A cysteine on a surface loop of Escherichia coli YgcP, an uncharacterized protein, marks the site for this minibinder. Near it lie a hydrophobic helix face and a second, more polar loop.

The target sequence: MPLLHLLRQNPVIAAVKDNASLQLAIDSECQFISVLYGNICTISNIVKKIKNAGKYAFIHVDLLEGASNKEVVIQFLKLVTEADGIISTKASMLKAARAEGFFCIHRLFIVDSISFHNIDKQVAQSNPDCIEILPGCMPKVLGWVTEKIRQPLIAGGLVCDEEDARNAINAGVVALSTTNTGVWTLAKKLL

The starting binder, 89 residues long: SVLRETAEDLIDMAQNAFGIRMEPKELRKLVEAKRDAVLAKETDPAMKKRLRQFFALMLEMFAALAKILARRRRAAARSGGSGASSARN

The predicted pose of the binder on its target:
């Protein structure tokens, strides 16, 4: 799995929520960018900026405005973007993304009691390349999840400083995803 | 491919339409006219079927996006004159 190998070598994913943070992420040393904004008309240009900078792009399809919850939207994204992967909270969406050859990240919120109790079932249904666990600032919980599942983990959300980042890495995650530009400066320092 | 080129044309068309706040039914008519023109030139029945399905998806998604943008404009208009907590973009 070549992309997972690159992610392990570049473990800080810059998560971006607007055009200004997108430009900061492109200008950073982060090699992976997660797009948490945009709509069906703008997403192709957002991804193109990332790819033109020589970086890897993930689209959080649940947050894409205008995109229906129908699985065919994944075919649209494959057609109009050069994105490397898809992030979703929905197993059916990730199944469609896998069918199109996307790198698949299944996003799970730990405090969602239904998702937490059924994590094995959901992961089996989506068969993702990675699981993103939110919040990412609870290393004992991250450690517990790594013992429960076999997929690589990404620590997502609330990774606010170097201590949070190093605690997540020490808990066994392969990468962390954050909107915090201060943590982006650690892209080349955490390994 | 004809499908990717069509997608790019429709996205450009929709971005312009949204920028000038075109009525949703007028955008729908433009998309349908593009559909008819593209289908008239295509001779492969399997590709015609794919194109029809693609245009149906694009019409659905453009309509959904139009509603989101209109709702955002209405929310901004209500809160732009007074509200401290109203920075919805």
């Amino acid at each position: 799995m070549p992309l997972l190998h690159l992610l392990r070598q570049n473990p800080v994913i810059a998560a971006v929520k607007d055009n200004a943070s997108l430009q900061l992420a492109i200008d950073s040393e982060c090699q992976f960018i997660s797009v948490l904004y945009g709509n069906i008309c703008t997403i192709s240009n957002i991804v193109k900026k990332i790819k033109n900078a020589g970086k890897y792009a993930f689209i959080h399809v649940d947050l894409l405005e205008g995109a229906s919850n129908k699985e065919v939207v994944i075919q649209f994204l494959k057609l109009v973007t050069e994105a490397d992967g898809i992030i979703s909270t929905k197993a059916s969406m990730l199944k469609a993304a896998r069918a199109e050859g996307f790198f698949c990240i299944h996003r799970l919120f730990i405090v969602d009691s239904i998702s937490f109790h059924n994590i094995d079932k959901q992961v089996a249904q989506s068969n993702p390349d990675c699981i993103e666990i939110l919040p990412g600032c609870m290393p004992k919980v991250l450690g517990w999840v790594t013992e429960k599942i076999r997929q690589p983990l990404i620590a997502g959300g609330l990774v606010c400083d170097e201590e949070d980042a190093r605690n997540a890495i020490n808990a066994g995650v392969v990468a962390l995803s954050t909107t915090n530009t201060g943590v982006w400066t650690l892209a080349k320092k955490l390994l | 491919s004809v499908l990717r080129e069509t997608a790019e044309d429709l996205i450009d068309m929709a971005q312009n339409a949204f920028g000038i706040r075109m009525e949703p039914k007028e955008l729908r008519k433009l998309v349908e006219a593009k559909r008819d023109a593209v289908l008239a030139k295509e001779t492969d029945p399997a590709m015609k079927k794919r194109l029809r399905q693609f245009f149906a998806l694009m019409l659905e998604m453009f309509a959904a996006l139009a509603k989101i943008l209109a709702r955002r404009r209405r929310a901004a208009a209500r809160s732009g004159g007074s509200g401290a907590s109203s920075a919805r973009n």

The binder meets the site with its first and third helices. Its I11, Q15, F18, F62 and L65 gather around that cysteine, target C41, while its L3, F54, L57 and M58 lie along the target helix bearing V72, F76 and L79. Binder E60 and R72 form salt bridges with target K70 and E65, respectively.

Every structure and every effect on binding here is computed, not measured. Each design is made from the current lead and compared with it, beginning with the starting binder.

Problem: Binder L65, in helix 3, rests against target N39, C41 and E65. Does L65N give this binder better predicted affinity than the current lead has?

Solution: No, far poorer predicted affinity. The binder can no longer be placed reliably on the target. Asparagine is close to leucine in size but polar, so the likely cost is the loss of hydrophobic packing.

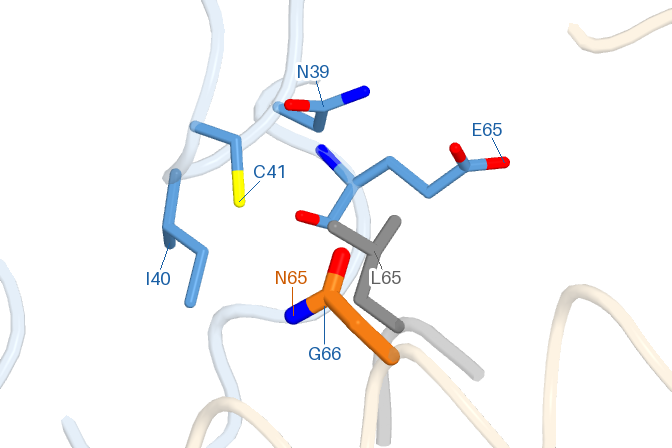
Binder edit L65N beside target N39, I40, C41, E65 and G66, with the old side chain gray, the new one orange and target residues blue. The close-ups each come from a single predicted structure, whose polar contacts are dashed; some don't hold up in repeat predictions, and the text doesn't count them.

Problem: Binder Q15, in helix 1, lies against target C41. Is the Q15K variant expected to bind less well than the current lead?

Solution: No, it is predicted to bind better, and Q15K is carried forward. Lysine keeps the contact with target C41 and donates a hydrogen bond to its backbone. A long, flexible chain ending in an amine suits an exposed carbonyl, which may explain the gain.

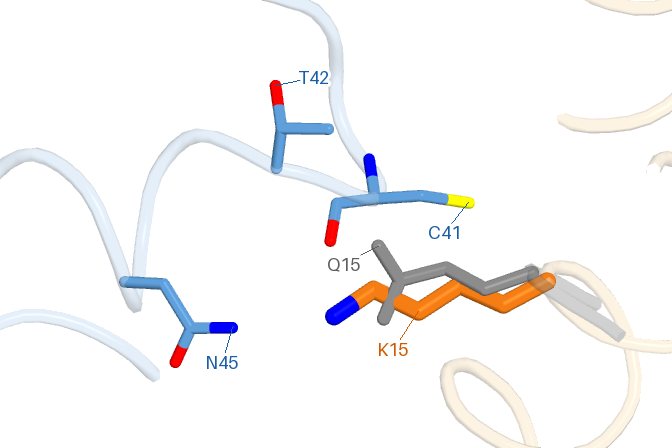
Binder edit Q15K with target C41, T42 and N45.

Problem: Binder A87, in the tail beyond helix 3, only grazes target L63. Does A87L favour predicted binding or disfavour it?

Solution: Neither, it seems, and the edit is left behind. Leucine finds no lasting partner. Elsewhere, binder A64 settles against target G66 while binder R4 leaves target L79. The tail is probably too loosely held to make use of a larger hydrophobic group.

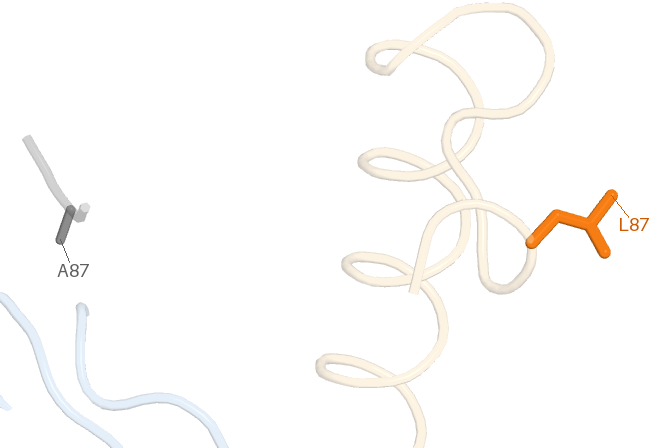
Binder edit A87L, with the old binder laid onto the new pose and no target residue near enough to draw.

Problem: Binder F54, in helix 3, leans on target L79. What happens to modelled binding in the F54L variant?

Solution: It likely goes up, and F54L joins Q15K in the current lead. Yet leucine only brushes target L79, so the contacts do not explain the gain. Perhaps the smaller side chain lets the helices seat more comfortably.

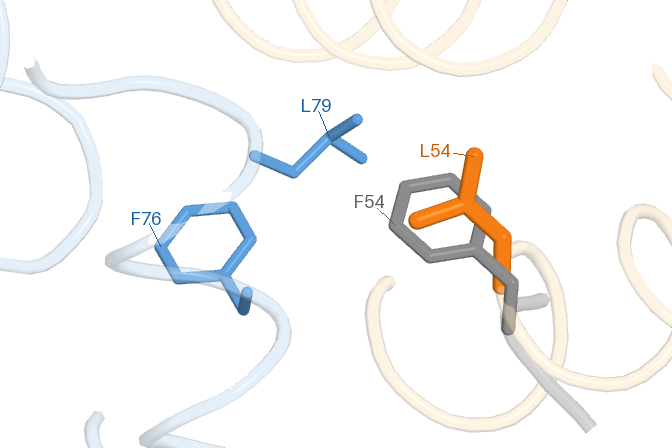
Binder edit F54L with target F76 and L79.

Problem: Binder E8, in helix 1, has no consistent contact with the target. Were the binder to carry E8F, how would it fare in prediction against the current lead?

Solution: Likely on par, so E8 stays. The phenylalanine reaches target V80, while binder L57 gains contact with target F76 and binder L65 with target I40. Added hydrophobic contact need not improve a design, and here it may be too peripheral to matter.

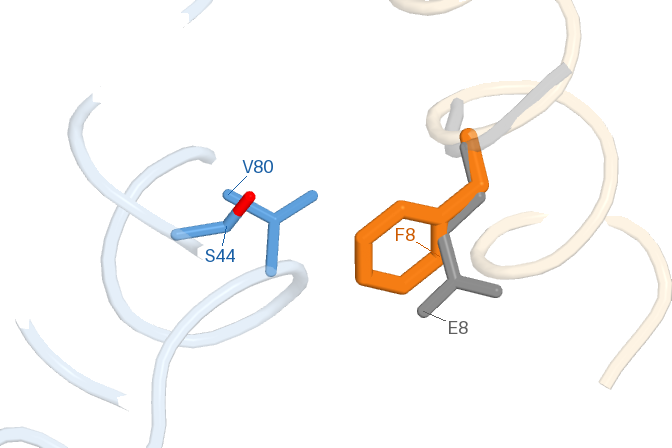
Binder edit E8F with target S44 and V80.

Problem: Binder A14, in helix 1, just reaches target C41. Does A14Y give better computed affinity than the current lead has?

Solution: No, poorer computed affinity, and alanine is kept. Tyrosine makes fuller contact with target C41, and binder R4 gains a salt bridge to target E82. Those gains do not account for the result, though a large ring could crowd the side chains already surrounding the cysteine.

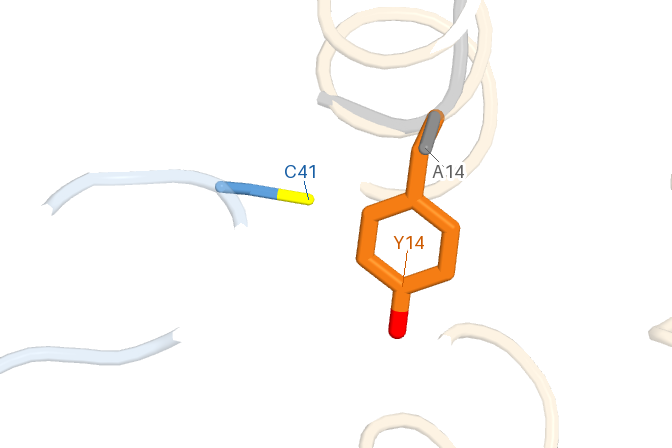
Binder edit A14Y with target C41.

Problem: Binder I68, in helix 3, sits against target E65. Is the I68Y variant predicted to bind less well than the current lead?

Solution: Yes, far less well, and the edit is dropped. No dependable arrangement of the complex emerges, so there are no new contacts to read. One possibility is that isoleucine fits along the glutamate's carbon chain in a space too tight for tyrosine.

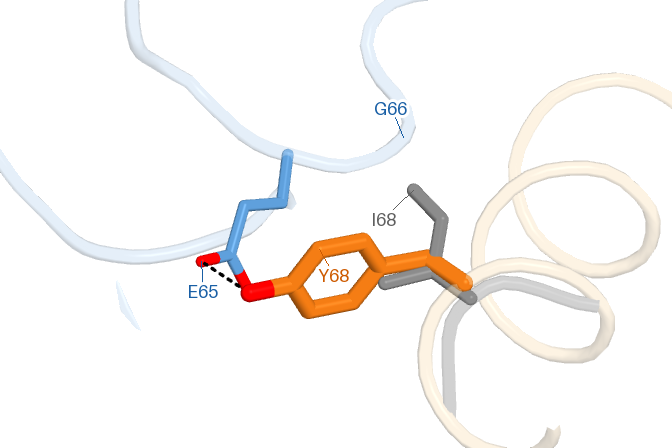
Binder edit I68Y with target E65 and G66.

Problem: In the current lead, binder K15 touches target C41, now without the backbone hydrogen bond. Does the reversal K15Q favour predicted binding or disfavour it?

Solution: Neither, it seems, and K15 remains. Glutamine also touches target C41. Binder L65 trades target C41 for I40, and binder R88 forms a salt bridge with target D18. Lysine's earlier advantage does not reappear with F54L present, so it may depend on the surrounding sequence or on a hydrogen bond that forms only sometimes.

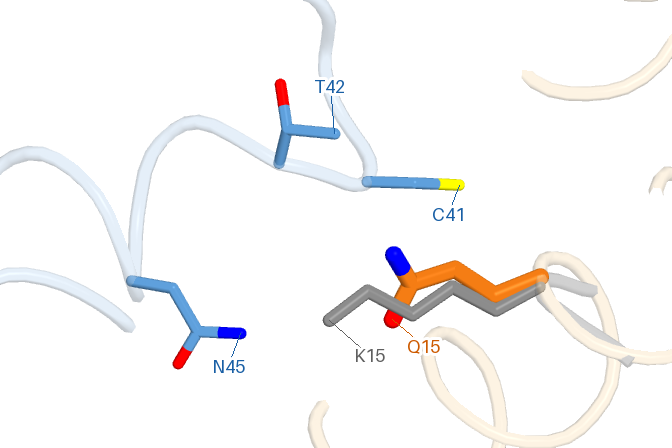
Binder edit K15Q with target C41, T42 and N45.

Problem: Binder R72, in helix 3, makes a salt bridge with target E65. What happens to computed binding in the R72Y variant?

Solution: It likely stays put, and the current lead keeps arginine. Tyrosine lies against target E65 and hydrogen bonds to it, while binder L57 and L65 pick up target F76 and I40, respectively. A neutral hydrogen bond donor appears able to stand in for the positive charge.

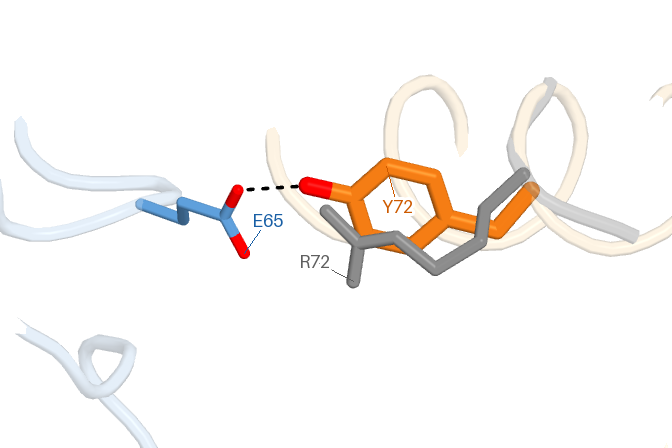
Binder edit R72Y with target E65.

Problem: Binder L3, near the beginning of helix 1, nestles against target L79. Were the binder to carry L3D, how would its predicted binding compare with the current lead's?

Solution: Likely far worse, so leucine stays. The variant has no trustworthy placement on the target. Aspartate is short, charged and costly to remove from water, which plausibly makes it a poor neighbour for the target's leucine.

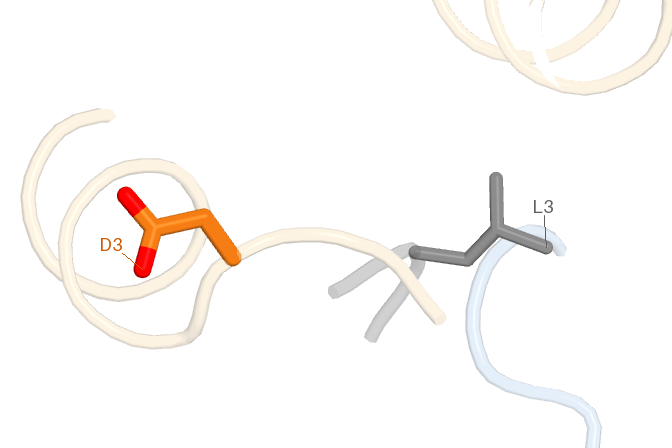
Binder edit L3D, with the old binder overlaid on the new pose and no target residue within drawing range.

Problem: Binder F18, in helix 1, makes only glancing contact with target C41 in the current lead. Does F18V give this binder better predicted affinity?

Solution: No, about equal predicted affinity, and the edit is not retained. Valine has no stable target contact, though binder R4 pairs with target E82 and binder L65 reaches target I40. Either the ring contributes little or these shifts make up for it.

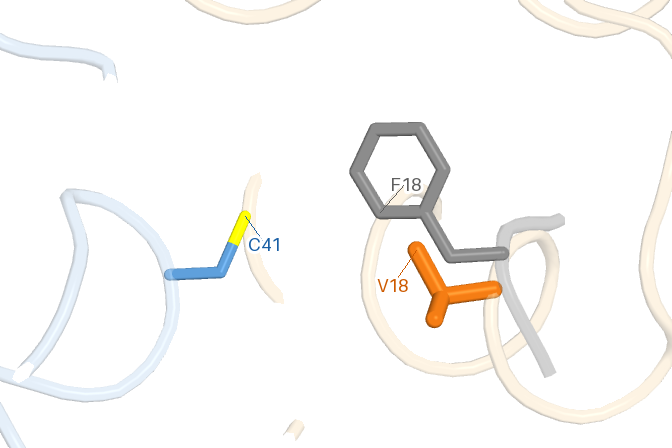
Binder edit F18V with target C41.

Problem: Binder A64, in helix 3, lightly touches target G66. Is the A64N variant expected to bind less well than the current lead?

Solution: No, it is predicted to bind slightly better, and A64N is carried forward. Asparagine rests on target G66 and hydrogen bonds to its backbone. Binder E60 also closes on target S68, and binder L65 on target I40. Glycine leaves its backbone accessible, so an amide partner is a plausible source of the small gain.

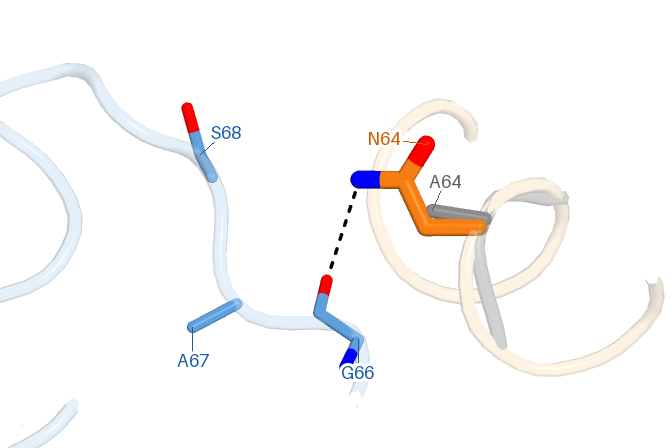
Binder edit A64N with target G66, A67 and S68.

Problem: Binder R21, in the loop after helix 1, has no regular partner on the target. Does R21Q favour modelled binding or disfavour it?

Solution: Neither, it seems, and R21 stays. Glutamine is equally unengaged, suggesting that this charge matters little to the interface. In the binder's tail, R88 forms a salt bridge with target E65 and N89 a hydrogen bond with target N19, without evident benefit.

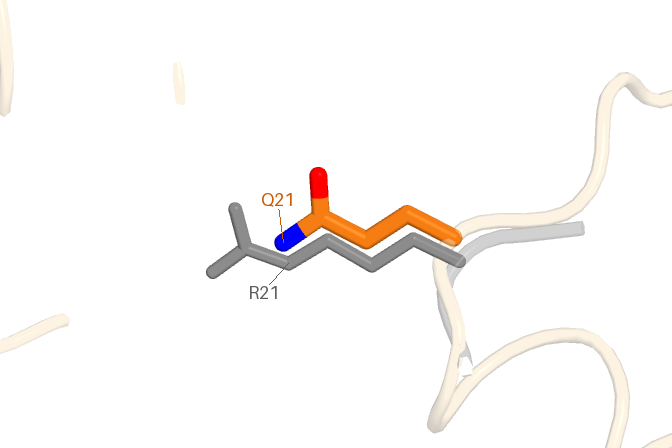
Binder edit R21Q, with no target residue close enough to show.

Problem: Binder A77, late in helix 3, makes no sustained contact with the target. What happens to predicted binding in the A77S variant?

Solution: It likely stays put, and the current lead is unchanged. Serine finds no partner either, presumably because its hydroxyl lies too far from the interface.

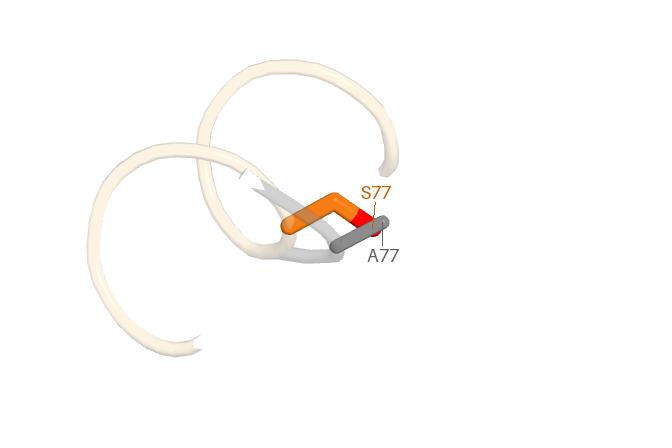
Binder edit A77S, with no target residue near enough to appear.

Problem: Binder M61, in helix 3, fits among target I40, G66, A67, S68 and F76. Were the binder to carry M61Y, how would it fare in prediction against the current lead?

Solution: Likely worse, so methionine stays. Tyrosine keeps target I40, A67 and F76 and adds V73, but gives up G66 and S68. Binder E60 loses its hydrogen bond and packing with target S68, and binder R4 leaves target L79, although binder N89 gains hydrogen bonds to target N39 and E65. A rigid ring probably cannot follow this surface as flexible methionine does.

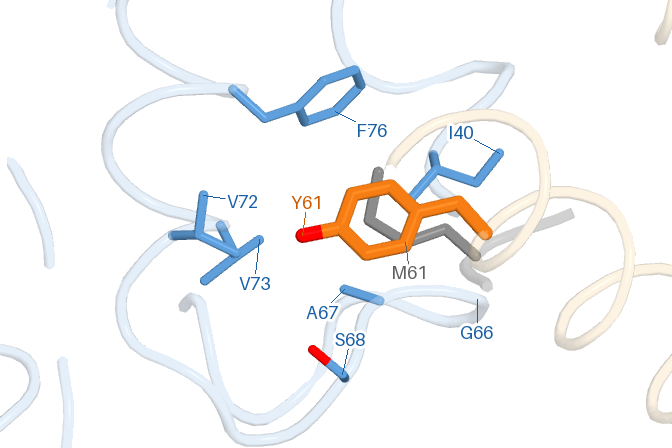
Binder edit M61Y with target I40, G66, A67, S68, V72, V73 and F76.

Problem: Binder L65 now contacts target N39, I40, C41 and E65. Does L65W give better computed affinity than the current lead has?

Solution: No, poorer computed affinity, and leucine is retained. Tryptophan holds target N39 and E65 but loses I40 and C41. Binder F62 also parts from target C41, and binder E60 loses packing against target S68. Taken with L65N, this suggests that the position needs both hydrophobic character and moderate size.

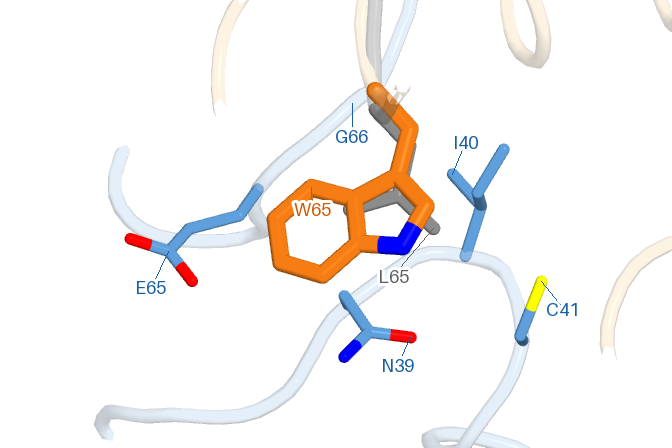
Binder edit L65W with target N39, I40, C41, E65 and G66.

Problem: Binder N64 lies on target G66 and hydrogen bonds to its backbone. Is the N64Q variant predicted to bind less well than the current lead?

Solution: No, just as well in the prediction, and N64 stays. Glutamine still rests on target G66 and bonds to the backbone of both G66 and A67. Binder R4 gains a hydrogen bond to the backbone of target L79, while binder E60 and L65 lose packing with target S68 and I40, respectively. Either amide seems to suit this loop.

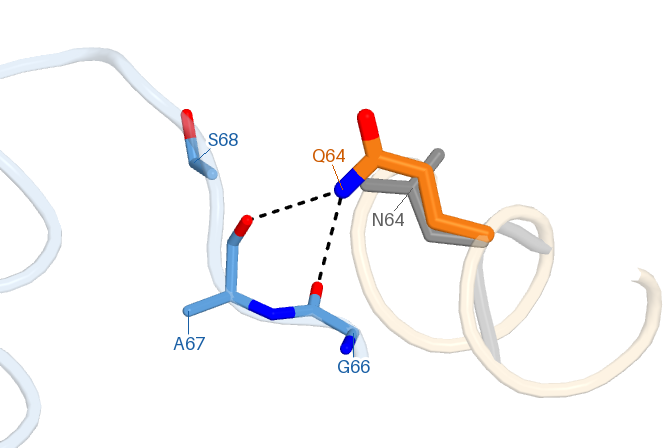
Binder edit N64Q with target G66, A67 and S68.

The best design overall carries Q15K+F54L+A64N. It is predicted to bind far better than the start, with a confidently modelled interface.

Its sequence: SVLRETAEDLIDMAKNAFGIRMEPKELRKLVEAKRDAVLAKETDPAMKKRLRQLFALMLEMFANLAKILARRRRAAARSGGSGASSARN

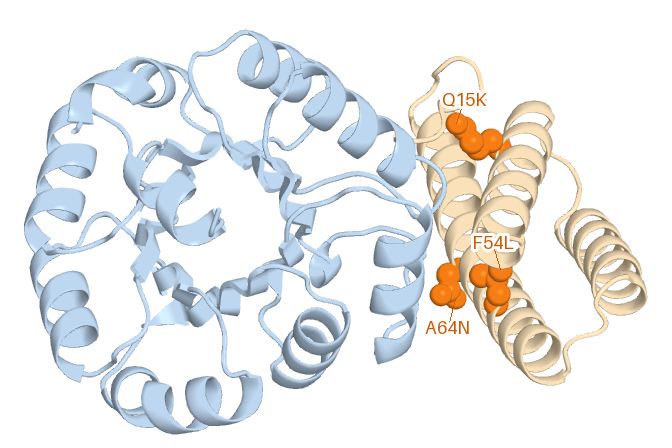
The whole final complex, with the target pale blue, the binder pale orange and the side chains changed by Q15K+F54L+A64N as orange spheres.

What, then, does this target want? The predictions favour nonaromatic hydrophobic side chains along binder helix 3: flexible M61 between target F76 and the loops, L65 against target I40 and C41, and I68 beside target E65. Near target L79, they favour leucine over aspartate at binder position 3 and over phenylalanine at 54. Binder I11, L57, M58 and F62 complete the hydrophobic face, and binder E60 engages target S68 and K70, though no edit tests these.

Around that face, the predictions favour hydrogen bonding groups. An amide at binder position 64 suits the backbone of target G66, for a slight gain, and either arginine or tyrosine at binder position 72 serves target E65. Lysine at binder position 15 helps in one setting and matches glutamine in another.

The changes they disfavour most are aspartate at binder position 3, asparagine at 65 and tyrosine at 68, followed by bulky aromatic rings at 14, 61 and 65. Edits at binder positions 8, 18, 21, 77 and 87 leave predicted binding about level, even when new contacts appear, so fit at the heart of the site seems to matter more than extra contact at its edges.